# Side-chain swaps in a nanobody designed against a phage protein

The target is a small phage protein, or possibly one domain of it.

Target sequence: MTEKLGVLLVDVPEPKRFYYMYVMDIEIGGKTVYTTDESDDREDVIDDAYKCIQEEAKKYPQFRWVALEELE

The site spans several strands, their neighbouring loops and an acidic helix. The binder is a 126-residue nanobody, numbered sequentially along its chain rather than by an antibody convention.

Starting binder: QVQLVESGGGLVQPGGSLRLSCAASGSISRYISKGWYRQAPGKQRELVAHINIKGKGYYADSVKGRFTISRDNAKNTVYLQMNSLKPEDTAVYYCNELGLLFDPDSGDPGELYDSWGQGTQVTVSS

Computed backbone of the complex, before any changes:
């Protein structure tokens, strides 16, 4: 029921830059941390964004969770 | 506290080249995506180029093939190489960083970093 994967999107301030701003994971000193990146290309988001189920996204109410199949 | 300092602007003839630098204080700045923007008098500030966390550059159509964004993580510096400059490129160029960097175990992503430099003037005139 909550098994669909999605991405975490971020609303950005002006001036408008890119269509998507999304959360991704990176490694710093062997530890996984989260950063953000931006793209106009949906495929970059699908390829690079951190994937999680909607229940996990509740930890971060400042982010907007969008299922992968609903990403436009 | 991260501060961004642009340099490398100046007066150049059409067809010339300039290289802008954006030096950032604080080593964590290298993990936040950055872009170059420009603003000409009477116009809105517009995106020129963006370099993502993985080092891929994105460019406005007006500068593709002429400008190259790059990063030197050891110096915590982002560059904009501007070739084949045109009078239309005349503007104040700003470096910006925008993003979050947080430990998922902390439970609190903190504030969105949205920092701007003071800008560097580029003037392309015969």
């Amino acid at each position: 029921m909550t098994e669909k994967l999605g991405v975490l999107l971020v609303d950005v301030p002006e001036p408008k830059r890119f269509y998507y701003m999304y959360v991704m994971d990176i490694e710093i000193g062997g530890k996984t941390v989260y950063t953000t990146d931006e793209s106009d290309d949906r495929e970059d988001v699908i390829d690079d964004a951190y994937k999680c189920i909607q229940e996990e996204a509740k930890k971060y109410p400042q982010f907007r969770w969008v299922a992968l199949e609903e990403l436009e | 506290q991260v501060q961004l300092v642009e340099s490398g602007g100046g007066l150049v003839q059409p067809g010339g080249s300039l290289r802008l630098s954006c030096a950032a204080s604080g080593s964590i700045s290298r993990y936040i995506s950055k872009g170059w923007y420009r603003q000409a008098p009477g116009k809105q500030r517009e995106l020129v180029a963006h370099i993502n966390i993985k080092g891929k550059g994105y460019y406005a159509d007006s500068v593709k093939g002429r400008f190259t964004i790059s990063r030197d993580n050891a110096k915590n510096t982002v560059y904009l190489q501007m070739n084949s400059l045109k009078p239309e490129d005349t503007a104040v160029y700003y470096c910006n960083e925008l993003g979050l960097l947080f430990d998922p175990d902390s439970g609190d992503p903190g504030e969105l970093y949205d920092s701007w430099g003071q800008g560097t003037q580029v003037t392309v005139s015969s």

All structures and binding changes here come from computational prediction, and none is measured. Each mutant makes two swaps in the working design, the best binder so far, and is compared with it.

## 1. S33->K and K54->H

With S33->K and K54->H, predicted binding is much weaker than in the starting design. In CDR1, K33 presses against target D37 and E38, which serine only grazes, but forms no salt bridge. In CDR2, H54 loses the lysine's salt bridge to target D48. Crowding and lost charge pairing may both contribute, and neither swap is kept.

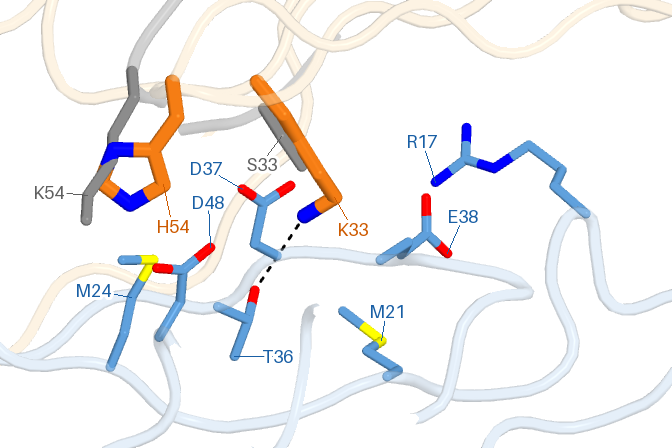
S33->K and K54->H near target D37, E38 and D48, with old side chains gray, new ones orange and target residues blue. These views use one predicted model apiece and draw its polar contacts as dashes; the text counts only contacts that most of the models share.

## 2. L98->R and F102->M

The binder bearing L98->R and F102->M, both in CDR3, is predicted to outperform the working design. L98 lies against target R17 and M21. Arginine stays against R17 and adds a salt bridge to target E38, which plausibly outweighs the nearby like charge. M102 keeps phenylalanine's backbone pairing with target Y34 and its packing against Y34, Y60 and F63. Both swaps carry forward.

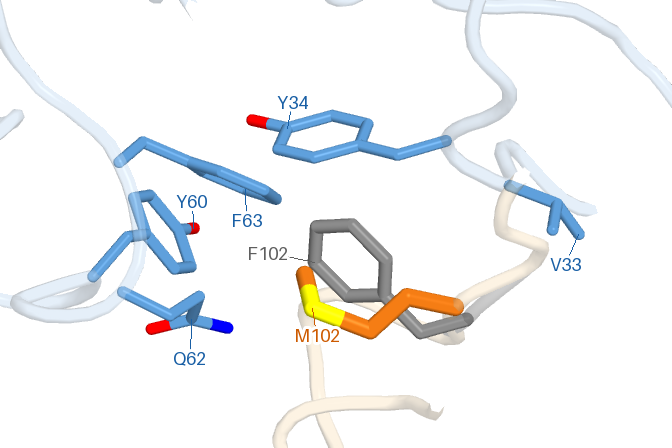
F102->M beside target Y34, Y60 and F63.

## 3. Y31->F and M102->F

Should Y31->F and M102->F be made, predicted recognition of the target stays about the same. F31 in CDR1 still rests on target I26 and I28, so tyrosine's hydroxyl seems dispensable. F102 makes the same contacts as methionine, hinting that R98 supplies the previous gain. The working design stands.

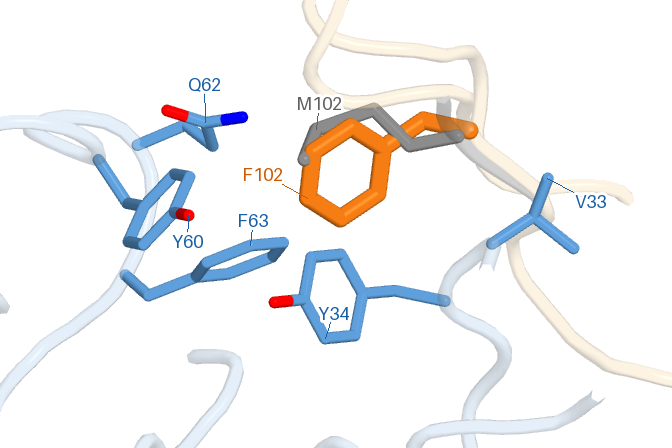
M102->F beside target Y34, Y60 and F63.

## 4. H50->V and D103->H

Against the target, H50->V with D103->H makes for a far worse predicted binder. V50 in CDR2 touches target R17 and F18 but cannot replace histidine's hydrogen bond to D37. H103 in CDR3 loses the salt bridge to target K31, and binder D114 loses its bridge to R17. These polar losses probably add up, and both swaps are dropped.

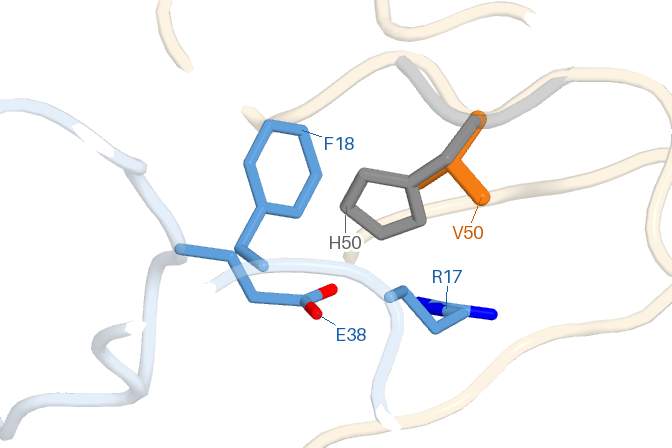
H50->V near target R17, F18 and E38, with the old binder superposed on the new pose.

## 5. N96->K and R98->K

In the N96->K, R98->K mutant, the modelled association is weaker than in the working design. K98 retains the salt bridge to target E38, but K96 loses asparagine's hydrogen bond to target R17. Binder Y37 and D114 also let go of R17, suggesting that the contacts around this arginine are disrupted. Neither swap is kept.

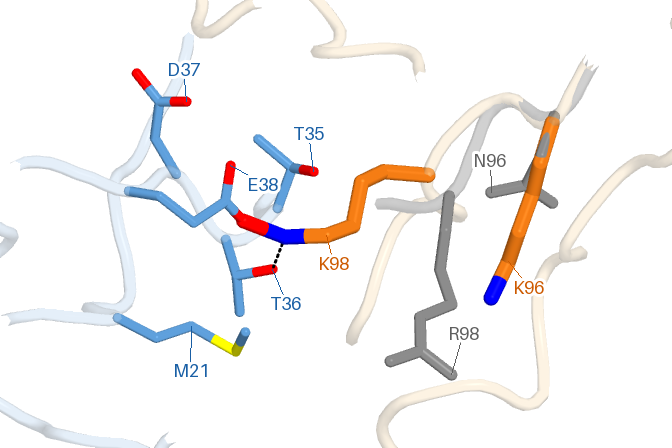
N96->K and R98->K near target T36, D37 and E38, with the old binder superposed on the new pose.

## 6. Y58->K and Y113->T

As long as Y58->K and Y113->T are included, the binder is expected to outbind the working design. In CDR2, Y58 hydrogen-bonds to target D44, whereas lysine forms salt bridges with both D41 and D44. Position 113 in CDR3 makes no lasting contact either way. The charge match is the likelier cause, although it is not tested alone. Both swaps join the working design.

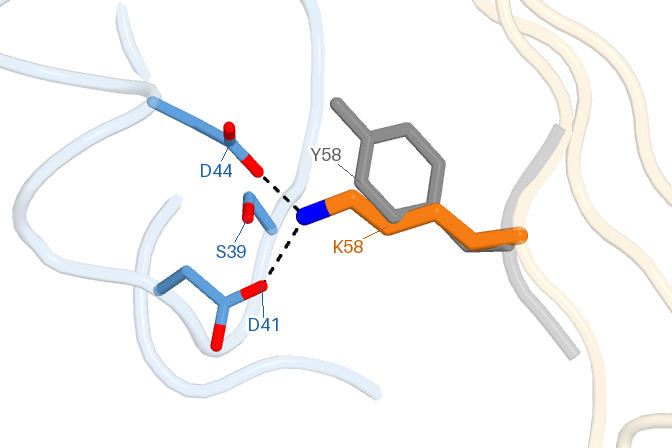
Y58->K near target S39, D41 and D44.

## 7. K54->R and D103->E

For K54->R with D103->E, predicted binding is essentially unchanged. R54 stays against target M24 and gains a salt bridge to D48. E103 loses its bridge to target K31, and binder D105 switches from K31 to target K59. Gains and losses may cancel, and the working design is retained.

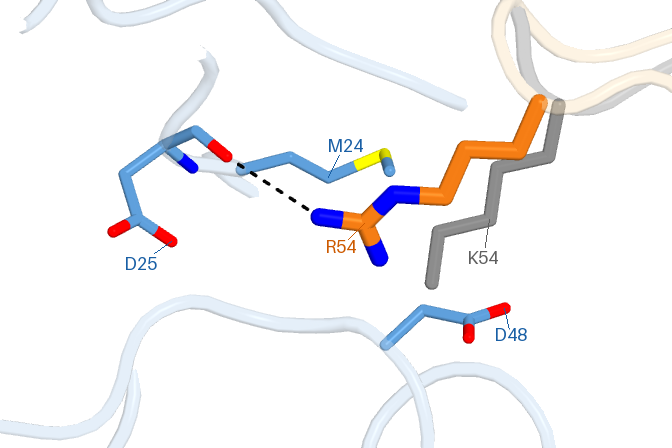
K54->R near target M24, D25 and D48.

## 8. R98->K and D114->W

The binder bearing R98->K and D114->W is predicted to fall far below the working design. K98 still pairs with target E38 but leaves R17. Tryptophan at 114, in CDR3, gives up the salt bridge to R17 and only brushes target P13. Binder N96 loses its hydrogen bond too, again pointing to R17 as an anchor. Both swaps are discarded.

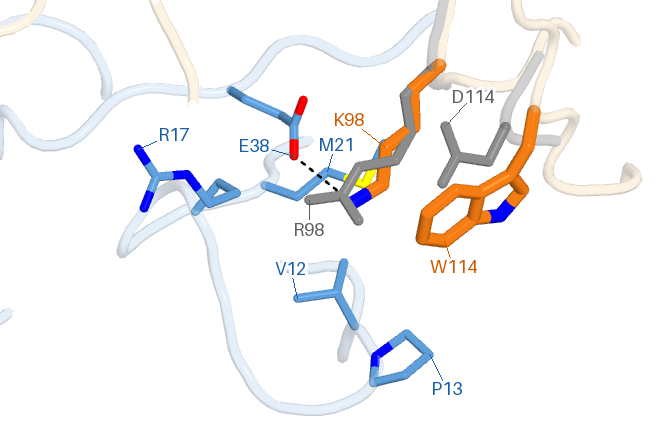
R98->K and D114->W near target P13, R17 and E38.

## 9. Y31->L and R98->T

Should Y31->L and R98->T be made, recognition is expected to deteriorate. L31 preserves the contacts with target I26, I28 and T35. T98 hydrogen-bonds to target R17, while binder N96 ceases to, and it cannot form a salt bridge with E38. That missing bridge is a plausible cost, and neither swap is kept.

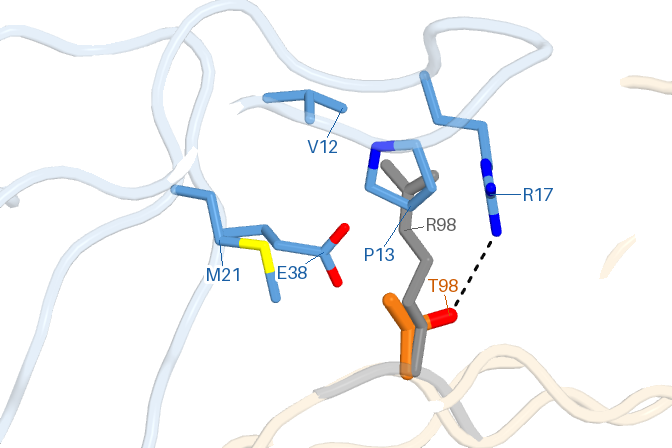
R98->T near target R17, M21 and E38.

## 10. S33->Y and P104->I

Against the target, S33->Y with P104->I makes for a much poorer binder in the prediction. Y33 trades serine's hydrogen bond to target D37 for packing on F18 and D37. I104 in CDR3 shifts from target T32 and V33 toward Q62 and F63. Position 33 may have little room, and proline may hold the loop's shape. Both swaps are dropped.

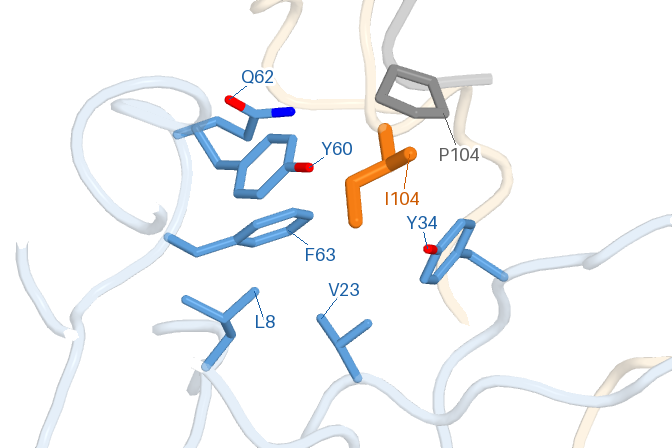
P104->I near target Y34, Y60, Q62 and F63, with the old binder superposed on the new pose.

## 11. Y31->W and N52->L

In the Y31->W, N52->L mutant, predicted binding is stronger than in the working design. W31 offers a broader ring to the same hydrophobic target residues, I26 and I28. L52 in CDR2 touches target D44 as well as D37. Binder H50 gains a hydrogen bond to the backbone of target E38, and the backbone of binder I53 regains one to D37, suggesting that CDR2 sits more snugly. Both swaps carry forward.

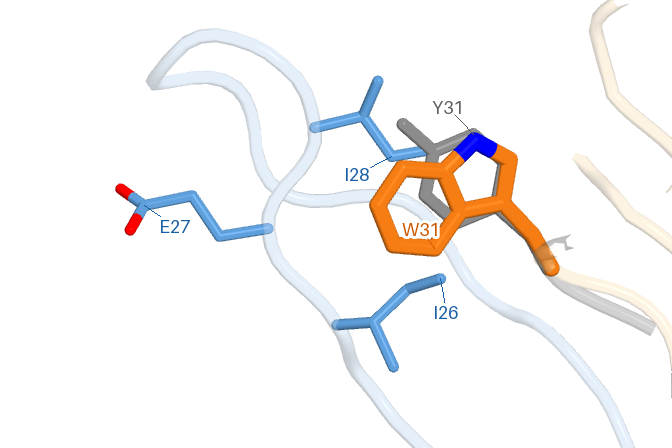
Y31->W beside target I26, E27 and I28.

## 12. L52->I and R98->K

With L52->I and R98->K included, the binder is expected to underperform the working design. The β-branched I52 loses contact with target D44, and binder S33 and I53 stop packing on D37. K98 keeps the E38 salt bridge, but binder L100 loses its backbone pairing with target T36. Shape seems to matter even in conservative swaps, and neither is kept.

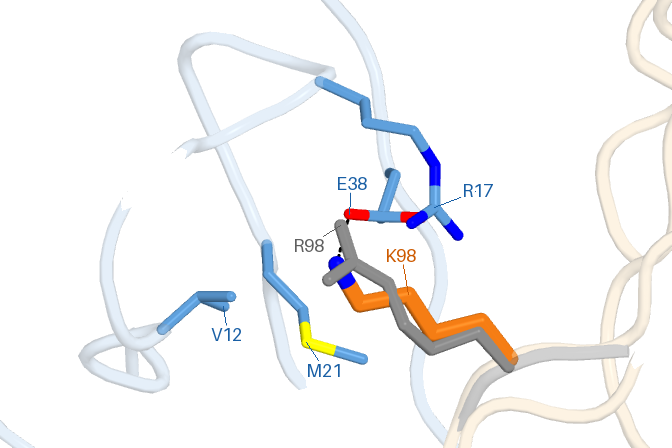
R98->K near target R17, M21 and E38.

## 13. I53->P and L100->I

For I53->P with L100->I, predicted binding weakens. Proline at 53 has no backbone NH to donate and loses the hydrogen bond to target D37, keeping only its contact with M24. I100 in CDR3 retains its backbone bonds to target T36 but no longer packs on T36 or F63. Either loss could explain the decline, and the working design stands.

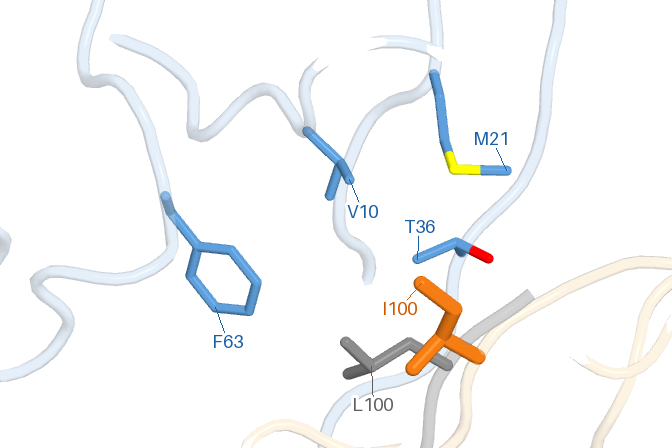
L100->I near target M21, T36 and F63.

## 14. I53->L and D105->F

The binder bearing I53->L and D105->F is predicted to perform like the working design. L53 reproduces isoleucine's contacts with target M24, T35 and D37. F105 in CDR3 gives up a salt bridge to target K31, apparently at little cost, perhaps because binder D103 keeps its own. Neither swap is adopted.

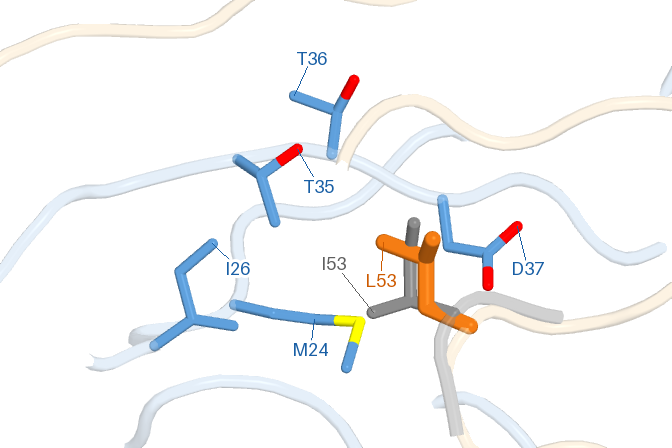
I53->L beside target M24, T35 and D37.

## 15. L52->Y and I53->F

Should L52->Y and I53->F be made, modelled recognition declines. Y52 adds hydrogen bonds to target S39 and D44, while F53 moves its packing from target T35 and D37 toward I26. Binder H50 loses its bond to the E38 backbone, so the larger rings may unseat CDR2. Both swaps are dropped.

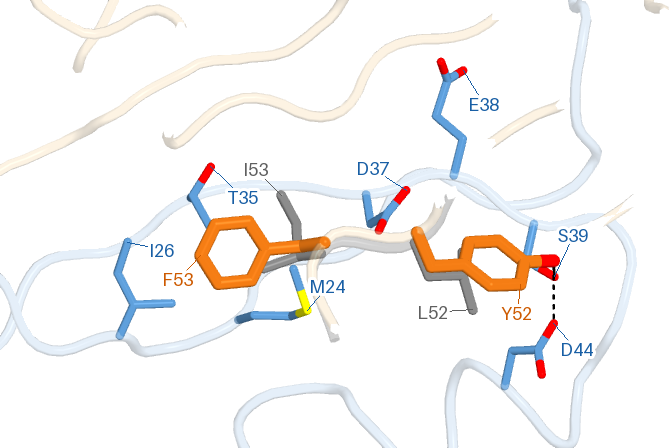
L52->Y and I53->F near target M24, I26, D37, S39 and D44.

## 16. L52->P and D105->E

Against the target, L52->P with D105->E makes for a worse predicted binder. P52 hardly reaches target D37 and leaves D44, and neighbouring binder contacts with D37 and E38 also lapse. E105 loses the bridge to target K31. Since that loss appears tolerable in mutant 14, proline is the likelier cause. Neither swap is kept.

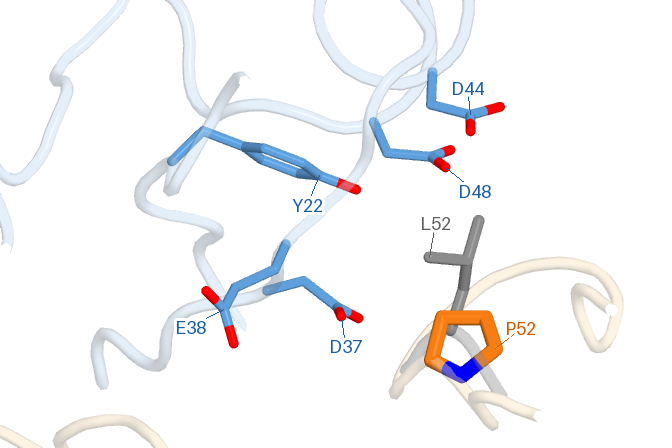
L52->P near target D37, E38 and D44.

## 17. N96->Q and L112->F

In the N96->Q, L112->F mutant, computed binding is weaker than in the working design. F112 in CDR3 adds target P13 to its contact with M21, but the longer Q96 loses the hydrogen bond to target R17. That bond may depend on asparagine's exact reach. The working design is retained.

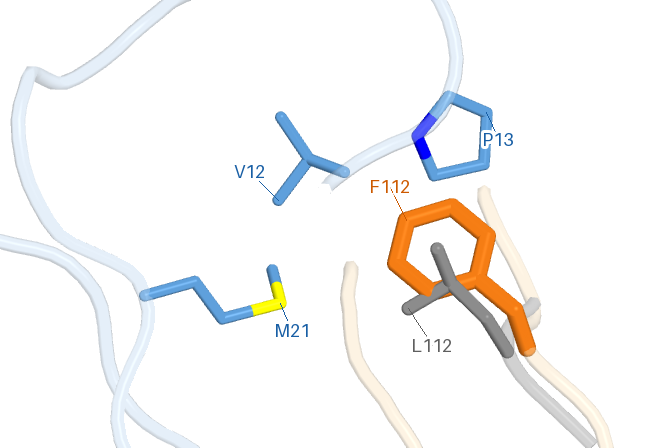
L112->F near target V12, P13 and M21.

## 18. L52->Y and P109->L

As long as L52->Y and P109->L are present, the binder is predicted to trail the working design. L109 in CDR3 keeps proline's contacts with target Q62. Y52 again bonds to target S39 and D44, while binder S33 loses D37 and H50 loses the E38 backbone. Tyrosine's new bonds seem not to repay this disturbance, and both swaps are dropped.

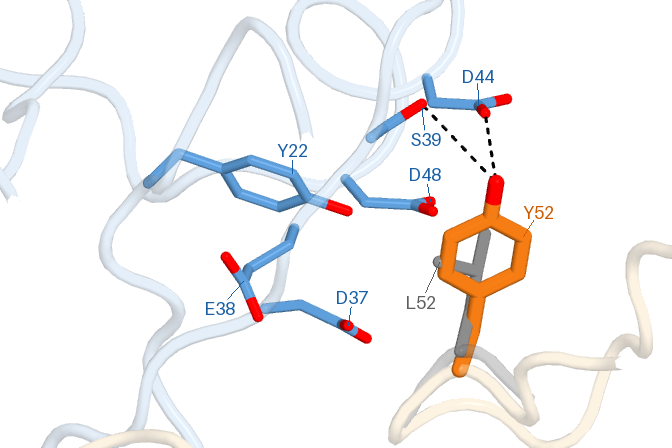
L52->Y near target D37, E38, S39 and D44.

## 19. K56->R and R98->I

For K56->R with R98->I, predicted binding is weakened. R56 in CDR2 preserves the salt bridge to target D44. I98 touches target E38 but cannot pair with its charge, and binder L100 loses its backbone pairing with target T36. Position 98 is the likelier source of the decline, and neither swap is kept.

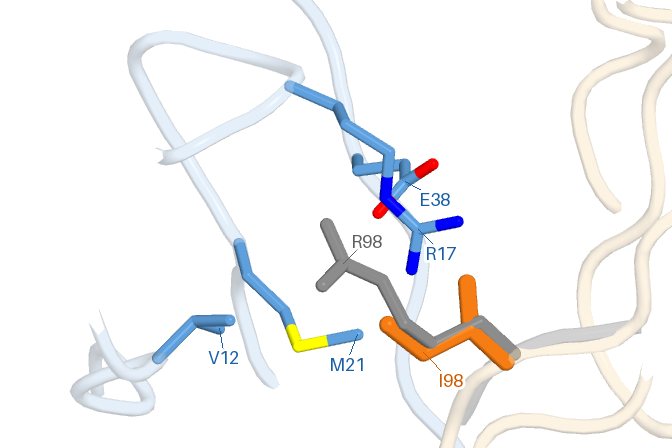
R98->I near target R17, M21 and E38.

## The final design and what the target favors

The best design is mutant 11, which carries Y31->W, N52->L, Y58->K, L98->R, F102->M and Y113->T. It is predicted to bind far better than the starting design, with a confidently modelled interface.

Final binder: QVQLVESGGGLVQPGGSLRLSCAASGSISRWISKGWYRQAPGKQRELVAHILIKGKGKYADSVKGRFTISRDNAKNTVYLQMNSLKPEDTAVYYCNERGLLMDPDSGDPGELTDSWGQGTQVTVSS

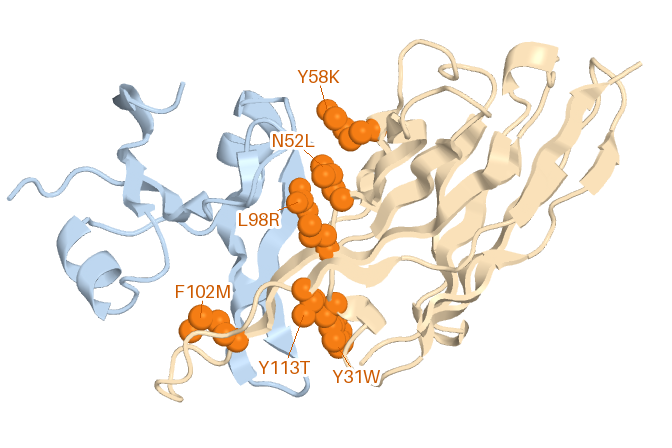
The final complex, with the target pale blue, the binder pale orange and side chains that differ from the start as orange spheres.

Because the swaps come in pairs, the preferences at single positions are inferred. The predictions favor positive charge on the binder facing the target's acids: K56 and K58 at D44 and D41, and R98 at E38. Every mutant replacing R98 fares worse, even with lysine. They also favor keeping binder N96 and D114 on target R17, and binder S33 and H50 hydrogen-bonded to target D37.

For packing, the predictions favor an aromatic residue at binder position 31, tryptophan in the best design, over target I26 and I28. Leucine suits position 52, and isoleucine or leucine suits 53. In CDR3, L100 and methionine or phenylalanine at 102 pair their backbones with the target strand at T36 and Y34, and together with P104 they cover the aromatic patch of Y34, Y60 and F63. The salt bridges to target K31 appear more negotiable.

The predictions argue against large side chains at binder position 33, proline or aromatic rings at 52 and 53, and swaps that gain a local contact while loosening the hold on target R17, D37 or E38.